# Shaping a minibinder for a Guyparkeria protein

The target is a putative ATP-dependent zinc protease domain-containing protein from Guyparkeria. Its site combines an exposed strand edge, hydrophobic side chains, nearby loops and several positively charged residues.

Target sequence: MSRYRIAGTGTIGAAMLACLLAVPVQADDDTHKQIFGYIEDVRVMELERNMRGKLDTGATTSSIDAREIEKFEKDGEDWVRFTVVNRDTEEDQQLEEPVTRIVHIKRHGKDSQERYVVELDLCIGDRLITEEVSLTNREKWNYPLLVGRNHLAGHVLVDSAVKDTREPSCE

The starting design is a 75-residue minibinder: QQQQDDDDDLYERAAQIADRFRGGKYETAYLHENDGDADAPTTLQLIAADGTTETVPILPNETAEERRRRRRRQQ

Predicted starting complex, target first:
Amino acid sequence: MSRYRIAGTGTIGAAMLACLLAVPVQADDDTHKQIFGYIEDVRVMELERNMRGKLDTGATTSSIDAREIEKFEKDGEDWVRFTVVNRDTEEDQQLEEPVTRIVHIKRHGKDSQERYVVELDLCIGDRLITEEVSLTNREKWNYPLLVGRNHLAGHVLVDSAVKDTREPSCE
Amino acid sequence: QQQQDDDDDLYERAAQIADRFRGGKYETAYLHENDGDADAPTTLQLIAADGTTETVPILPNETAEERRRRRRRQQ
């Protein structure tokens, strides 16, 4: 302890002051991230149309408002057929996608339910991002699409004060 | 039917909570209900493929004021 204690008093005081001058953290533009509002039009490429999406940093996995969800087999693999309702036109669109994950929801004394996850291509501004989307009934929610961190990470910074800042422009 | 509508809402809320779990993909979500006590919260146990678990309450629908009051007590 002798060498440390002898030098430590003066050195510790100077080091503490130097640490208080640390360089401020700034958002780094080499991350390829763009700023979006917390609500944006997002193109779902498989539907060939836009949906209103909540860009939600509190959600791990994106989800889409879906109905009539039915698993089937295609070439020995699990697939899911589901209907996406257009809240503006009342036209329904049916998709068939490979299942990437199944979540089992269990209740004591009741039948379990299966919830299916698929991959969808979301266009957010000019960023085309393929990630998992869970199929859920979002009828009671204001926005038919929830964009979670799996689609946002590395691409999007969310500005909680604004919405509707950009239109999708992926090719 | 009112009871079927309430059950459907519970499953949908459970699915949305499962989408929010930090740190992994869930394969199983287990609903734990207290059928004998209407004031006891239903909880959701989320189980990832690696056995990691998290348990969260599923709160009843409430007004914004009721939710604010509840949040202060949980802090």
């Amino acid at each position: 302890m002798s060498r440390y204690r002898i030098a430590g008093t003066g050195t510790i005081g100077a080091a503490m002051l130097a640490c208080l001058l640390a360089v401020p953290v700034q958002a780094d533009d080499d991350t390829h991230k763009q700023i979006f509002g917390y609500i944006e039009d997002v193109r779902v490429m498989e539907l060939e149309r836009n949906m209103r999406g909540k860009l939600d940093t509190g959600a791990t996995t994106s989800s889409i408002d879906a109905r009539e969800i039915e698993k089937f087999e295609k070439d020995g693999e699990d697939w899911v057929r589901f209907t996406v309702v257009n809240r503006d036109t009342e036209e329904d669109q049916q998709l068939e996608e490979p299942v990437t994950r199944i979540v089992h929801i269990k209740r004591h004394g009741k039948d379990s339910q299966e919830r299916y996850v698929v991959e969808l291509d979301l266009c957010i501004g000019d960023r085309l991002i393929t990630e998992e989307v869970s199929l859920t009934n979002r009828e009671k929610w204001n926005y038919p699409l929830l964009v979670g961190r799996n689609h946002l990470a590395g691409h999007v910074l969310v500005d909680s004060a604004v919405k509707d800042t950009r239109e999708p422009s992926c090719e | 039917q009112q009871q079927q509508d309430d059950d459907d809402d519970l499953y949908e809320r459970a699915a949305q909570i499962a989408d929010r779990f930090r740190g992994g993909k869930y394969e199983t979500a287990y609903l734990h209900e207290n059928d004998g006590d209407a004031d006891a919260p239903t909880t959701l146990q989320l189980i990832a493929a690696d056995g990691t678990t998290e348990t969260v309450p599923i709160l009843p629908n409430e007004t914004a004021e009721e939710r604010r009051r509840r949040r202060r007590r949980q802090q």

All structures and binding outcomes here come from computation, not from measurement. Each trial alters the parent sequence, meaning the best design so far, and is judged against it. Substitutions are always in the binder.

## Where the binder's first strand and first helix meet the target

Q: Binder Leu31, in the first strand, rests against target Ile105 and Arg107 and shares a backbone hydrogen bond with Lys106. Is predicted binding gained or reduced with Leu31Tyr?

A: Reduced. The variant cannot be placed reliably on the target, so its contacts are unknown. A broad aromatic ring may fit this spot less well than leucine's compact branch.

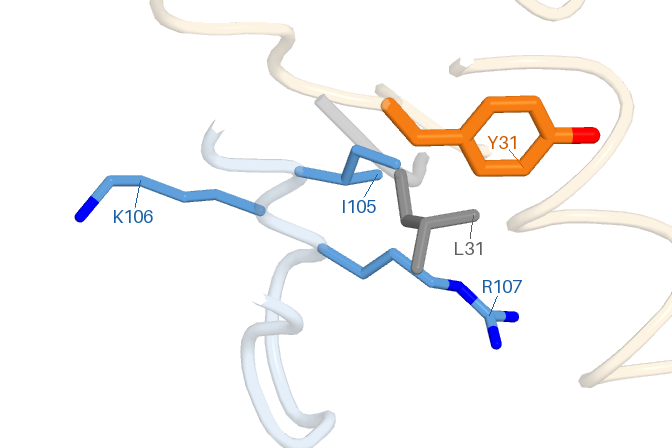
Leu31Tyr beside target Ile105, Lys106 and Arg107, with the old side chain gray, the new one orange and target residues blue. These views use one predicted model apiece and draw its polar contacts as dashes; the discussion ignores those that don't recur across predictions.

Q: In the first helix, binder Tyr11 lies against target Ile105, Arg107 and Gln113 and hydrogen-bonds to the Asp111 backbone, while binder Glu12 touches target Asn137. What's the predicted verdict on Tyr11Phe with Glu12Asp?

A: Unfavorable: weaker modelled binding, with no dependable structure. Phenylalanine lacks tyrosine's hydroxyl and aspartate has less reach than glutamate, so either could be responsible.

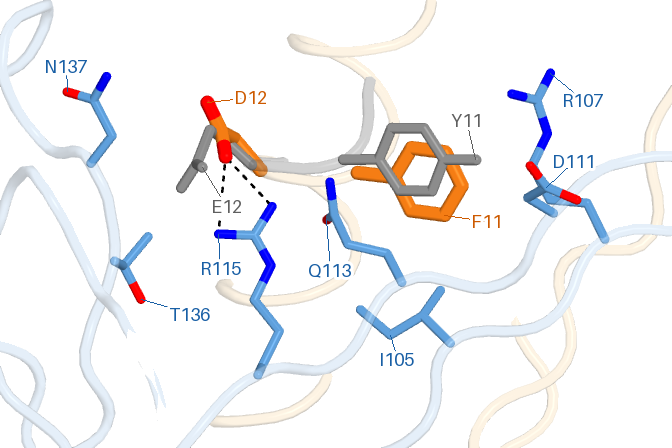
Tyr11Phe and Glu12Asp, with target residues including Ile105, Arg107, Asp111 and Asn137.

Q: Binder Ala15 touches target Arg115, one helical turn from where binder Tyr11 meets target Ile105. What do Tyr11Asp and Ala15Leu do to the computed strength of the complex?

A: They are predicted to weaken it, and the binder's position is uncertain. Losing the ring may cost packing, or leucine may crowd a space suited to alanine.

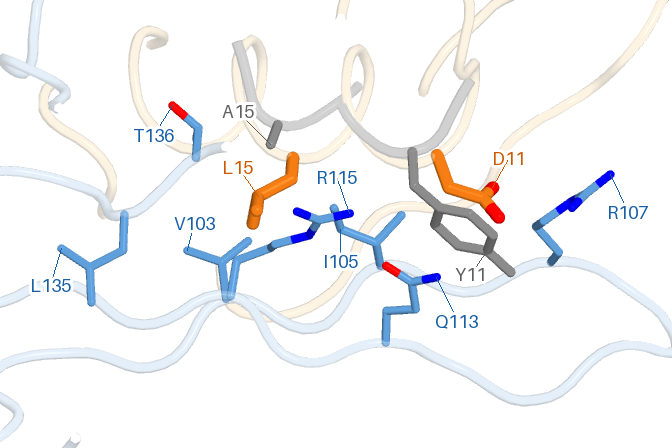
Tyr11Asp and Ala15Leu, overlaid on the parent's pose near target Ile105, Arg107, Gln113 and Arg115.

Q: Further along the helix, binder Gln16 leans on target Trp141 and hydrogen-bonds to it. Is predicted binding preserved, improved, or reduced following Gln16Asp?

A: Improved, and Asp16 enters the parent sequence. It still touches target Trp141 but loses the hydrogen bond, so the contacts do not explain the gain. Its negative charge may suit this generally basic site.

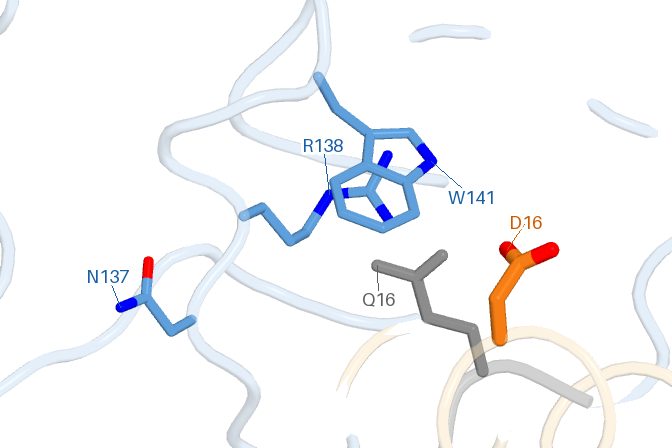
Gln16Asp beside target Asn137, Arg138 and Trp141.

## Along the target's strand edge and neighboring loops

Q: Binder Glu27, in the loop before the strand, only grazes target Ile102, Val103 and His104, while binder Leu31 still sits against target Ile105 and Arg107. Is modelled binding gained or reduced with Glu27Asp and Leu31Tyr?

A: Greatly reduced, and no trustworthy arrangement emerges. Leu31Tyr is unfavorable alone in the starting design, so the shorter acid need not be to blame.

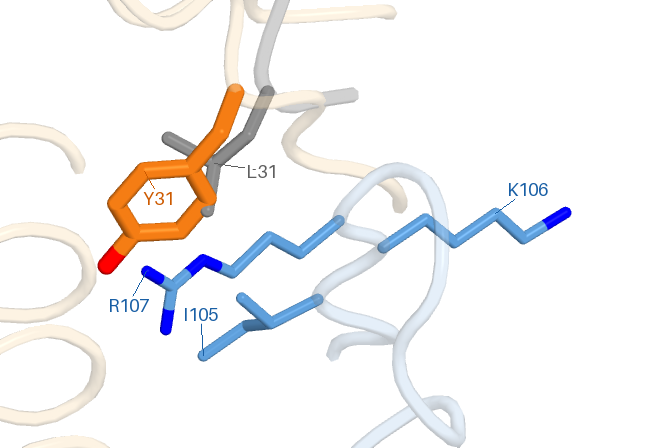
The Leu31Tyr substitution of this pair, with target Ile105, Lys106 and Arg107.

Q: Binder Ala18, in the first helix, makes no lasting contact with the target. What's the computed verdict on Ala18Arg?

A: Strongly unfavorable: much weaker predicted binding, without a reliable placement. Arginine plausibly brings a charge too close to the target's hydrophobic Val103 and Ile105, or to its positive Arg115.

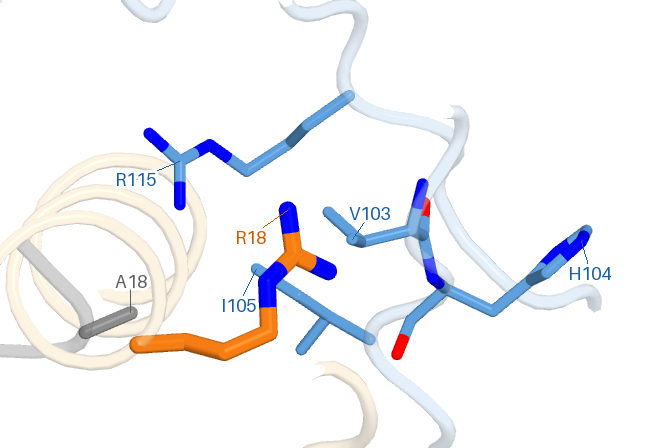
Ala18Arg, overlaid on the parent's pose near target Val103, His104, Ile105 and Arg115.

Q: Binder Tyr11 still nestles against target Ile105, Arg107 and Gln113. What does Tyr11Lys do to the expected strength of the complex?

A: It weakens the modelled complex sharply and leaves the geometry unresolved. Lysine probably cannot replace the ring's flat packing surface, and it may repel target Arg107.

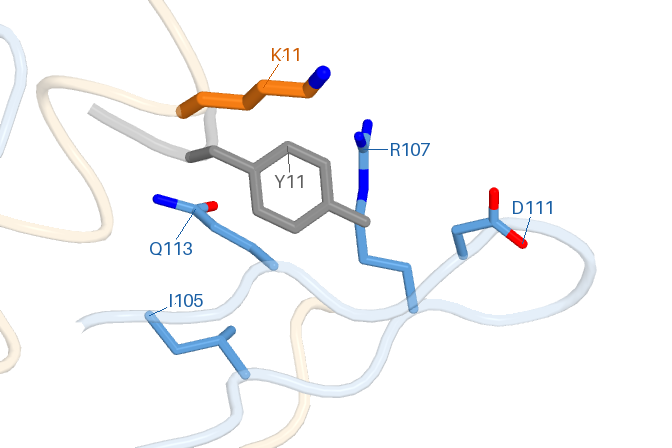
Tyr11Lys among target Ile105, Arg107, Asp111 and Gln113.

Q: Binder Phe21, in a loop, hydrogen-bonds through its backbone to target Thr60, and binder Leu31 covers target Ile105. Is predicted binding preserved, improved, or reduced following Phe21Tyr and Leu31Tyr?

A: Reduced by a wide margin, with no contacts that can be trusted. Tyrosine at 31 is again a suspect, which leaves the effect of the added hydroxyl at 21 unknown.

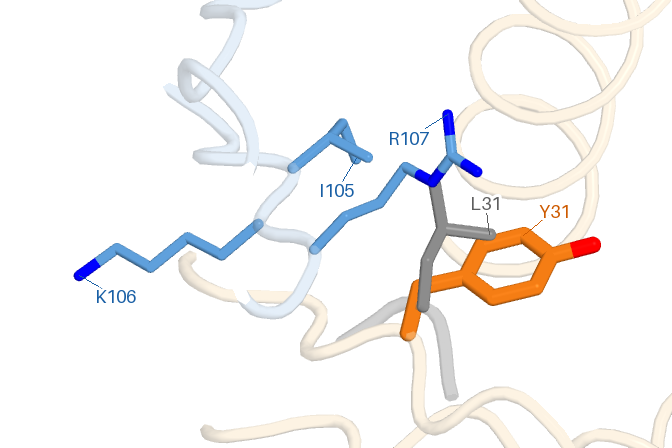
Leu31Tyr from this pair, beside target Ile105, Lys106 and Arg107.

Q: Binder Asp9, early in the helix, just brushes target Lys140, whereas binder Leu31 lies against target Ile105 and Arg107. Is computed binding gained or reduced with Asp9Glu and Leu31Tyr?

A: Heavily reduced. The binder finds no convincing position, and whatever the longer acid does, it fails to offset the likely cost of Tyr31.

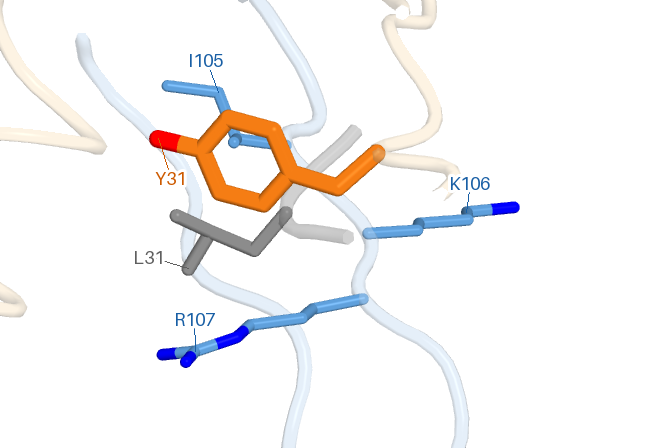
Target Ile105, Lys106 and Arg107 around the binder's Leu31Tyr substitution.

## The face of the first helix

Q: Binder Glu12 makes only glancing contact with target Asn137, Lys140 and Trp141 in the parent sequence. What's the predicted verdict on Glu12Ile?

A: Unfavorable: weaker modelled binding. Ile12 does settle against target Asn137 and Trp141, but binder Tyr26 loses its contact with target Val103. The added packing may not repay that loss, or the removal of an acid near basic target residues.

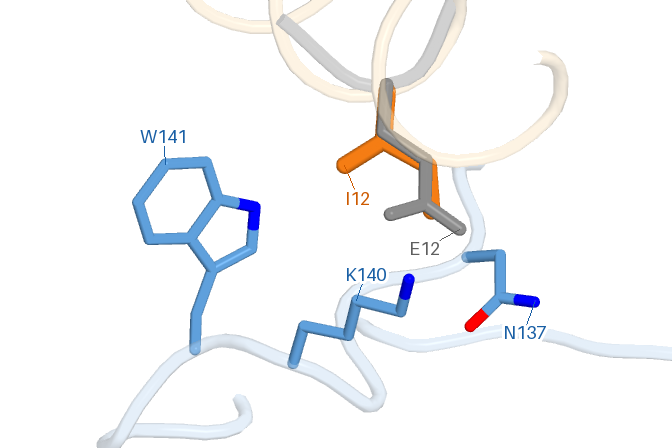
Glu12Ile beside target Asn137, Lys140 and Trp141.

Q: Neither binder Ala18 nor binder Arg71, in the second helix, touches the target consistently. What do Ala18Met and Arg71Leu do to the computed strength of the complex?

A: They are predicted to strengthen it greatly, and both join Asp16 in the parent sequence. Met18 lies across target Val103 and Ile105, while Leu71 still makes no steady contact. Binder Glu12 gains a salt bridge to target Arg115, and binder Ala14 meets target Ile105. Binder Asp16 leaves target Trp141, and binder Asp19 trades hydrogen bonds to target Thr61 and Ser134 for another to Thr60.

Flexible, nonpolar methionine covering a hydrophobic patch is the likeliest explanation, and it fits the poor showing of charged arginine here. No variant separates its effect from that of Leu71, however.

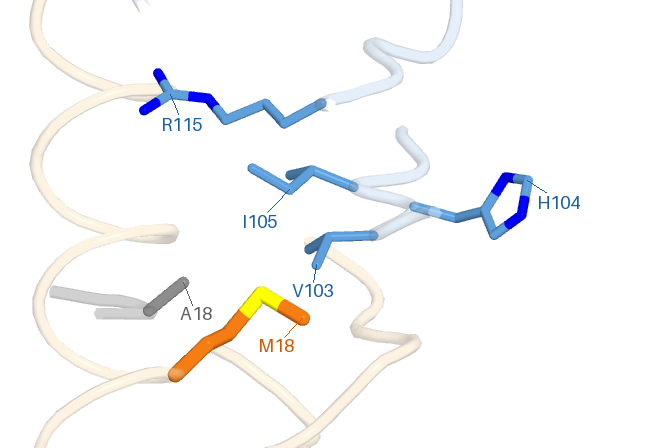
Ala18Met with target Val103, His104, Ile105 and Arg115.

## The paired strands and the helix beside them

Q: Binder Glu27 now shares a backbone hydrogen bond with target His104, while binder Gly36, in another loop, has no regular target partner. Is predicted binding preserved, improved, or reduced following Glu27Tyr and Gly36Asp?

A: Much reduced. Tyr27 keeps the backbone bond and touches target Arg101, which also gains a hydrogen bond from the backbone of binder Tyr26. Yet binder Glu12 loses its salt bridge, and binder Asp19 loses hydrogen bonds to target Thr60. Removing an acid near Arg101 could be costly, as could replacing a flexible glycine.

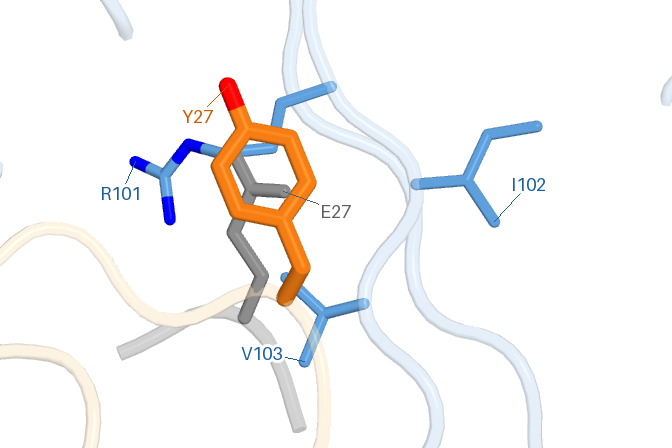
Glu27Tyr beside target Arg101, Ile102 and Val103.

Q: Binder Tyr30 rests on target Lys106, next to where binder Leu31 meets target Ile105 and Arg107. Is modelled binding gained or reduced with Tyr30Phe and Leu31Tyr?

A: Sharply reduced. Phe30 keeps its contact, and Tyr31 retains the backbone bond to target Lys106 and the packing against Arg107, but loses Ile105. The binder shifts: its Met18 also leaves Ile105, and its Asp19 gives up hydrogen bonds to target Thr60 while gaining a salt bridge to Arg101. A poor fit at 31 may thus disturb distant contacts, though Phe30 could contribute.

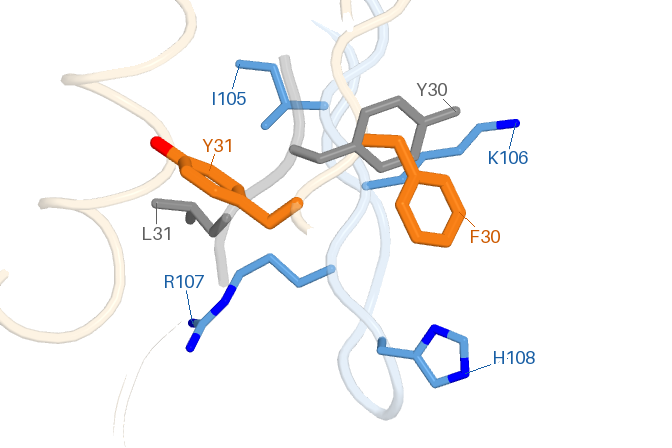
Tyr30Phe and Leu31Tyr along target Ile105, Lys106, Arg107 and His108.

Q: Binder Glu12 and Ala15 both meet target Arg115, through a salt bridge and packing respectively. What's the computed verdict on Glu12Gln with Ala15Leu?

A: Very unfavorable: far weaker predicted binding. Gln12 exchanges the salt bridge for a hydrogen bond to target Thr136, and Leu15 touches target Ile105 as well as Arg115. Binder Ala14 loses Ile105, binder Tyr11 moves its hydrogen bond from target Asp111 to Arg107, and binder Gly24 releases target Thr60. Lost charge, added bulk or both may unsettle the helix.

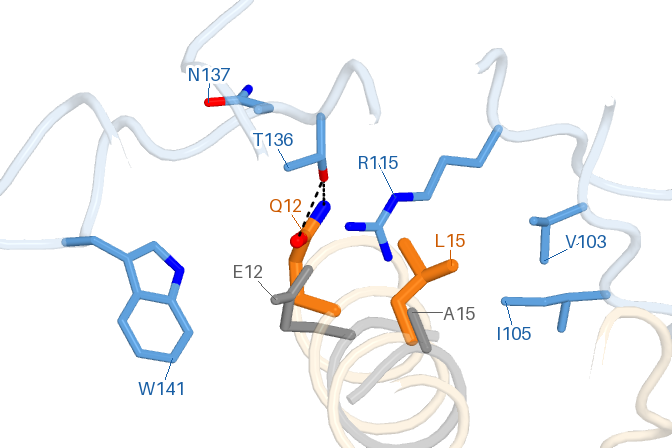
Glu12Gln and Ala15Leu, with target residues including Ile105, Arg115 and Thr136.

Q: Binder Leu31 spans target Ile105 and Arg107 while its backbone pairs with Lys106. What does Leu31Trp do to the expected strength of the complex?

A: It weakens the modelled complex severely. Trp31 keeps the backbone bond and the Arg107 contact but, like tyrosine, loses target Ile105. Binder Tyr30 reaches target His108, while binder Asp19 and Lys25 lose their packing against target Thr60. This single substitution supports the inference that large rings cannot sit where leucine does.

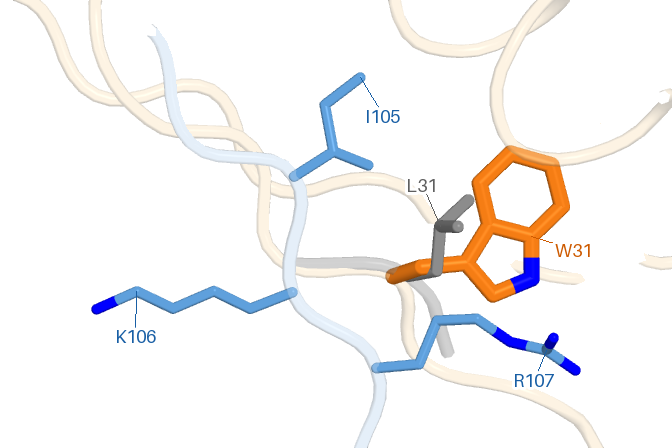
Leu31Trp beside target Ile105, Lys106 and Arg107.

## The whole interface

The best design carries Gln16Asp, Ala18Met and Arg71Leu. Its interface is modelled with confidence, and it is predicted to bind far better than the starting design.

Final sequence: QQQQDDDDDLYERAADIMDRFRGGKYETAYLHENDGDADAPTTLQLIAADGTTETVPILPNETAEERRRRLRRQQ

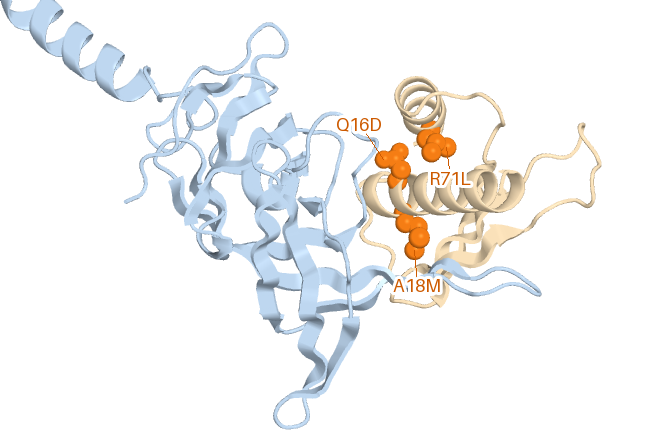
The final complex, with the target pale blue, the binder pale orange and the side chains that differ from the start as orange spheres.

The predictions favor a binder that surrounds target Ile105 with nonpolar surface: tyrosine at binder position 11, alanine at 14, leucine at 31 and methionine at 18, which also reaches target Val103 but is tested only alongside Leu71. Backbone hydrogen bonds from binder positions 27, 29 and 31 hold the target's strand edge at His104 and Lys106, while binder Asp19 engages the target loop at Thr60 and Thr61.

Around this center, the favored design matches charges. Binder Asp7 and Glu33 pair with target Arg107, binder Glu12 with target Arg115, and binder Arg20 and Lys25 with target Asp56 and Glu132 respectively. Aspartate is preferred to glutamine at 16.

The predictions argue against large aromatics at 31, arginine at 18, lysine at 11 and isoleucine at 12. Other replacements at 11 and 12, leucine at 15 and changes at 27 fare poorly too, but they appear only in pairs, so the case for avoiding them is less certain.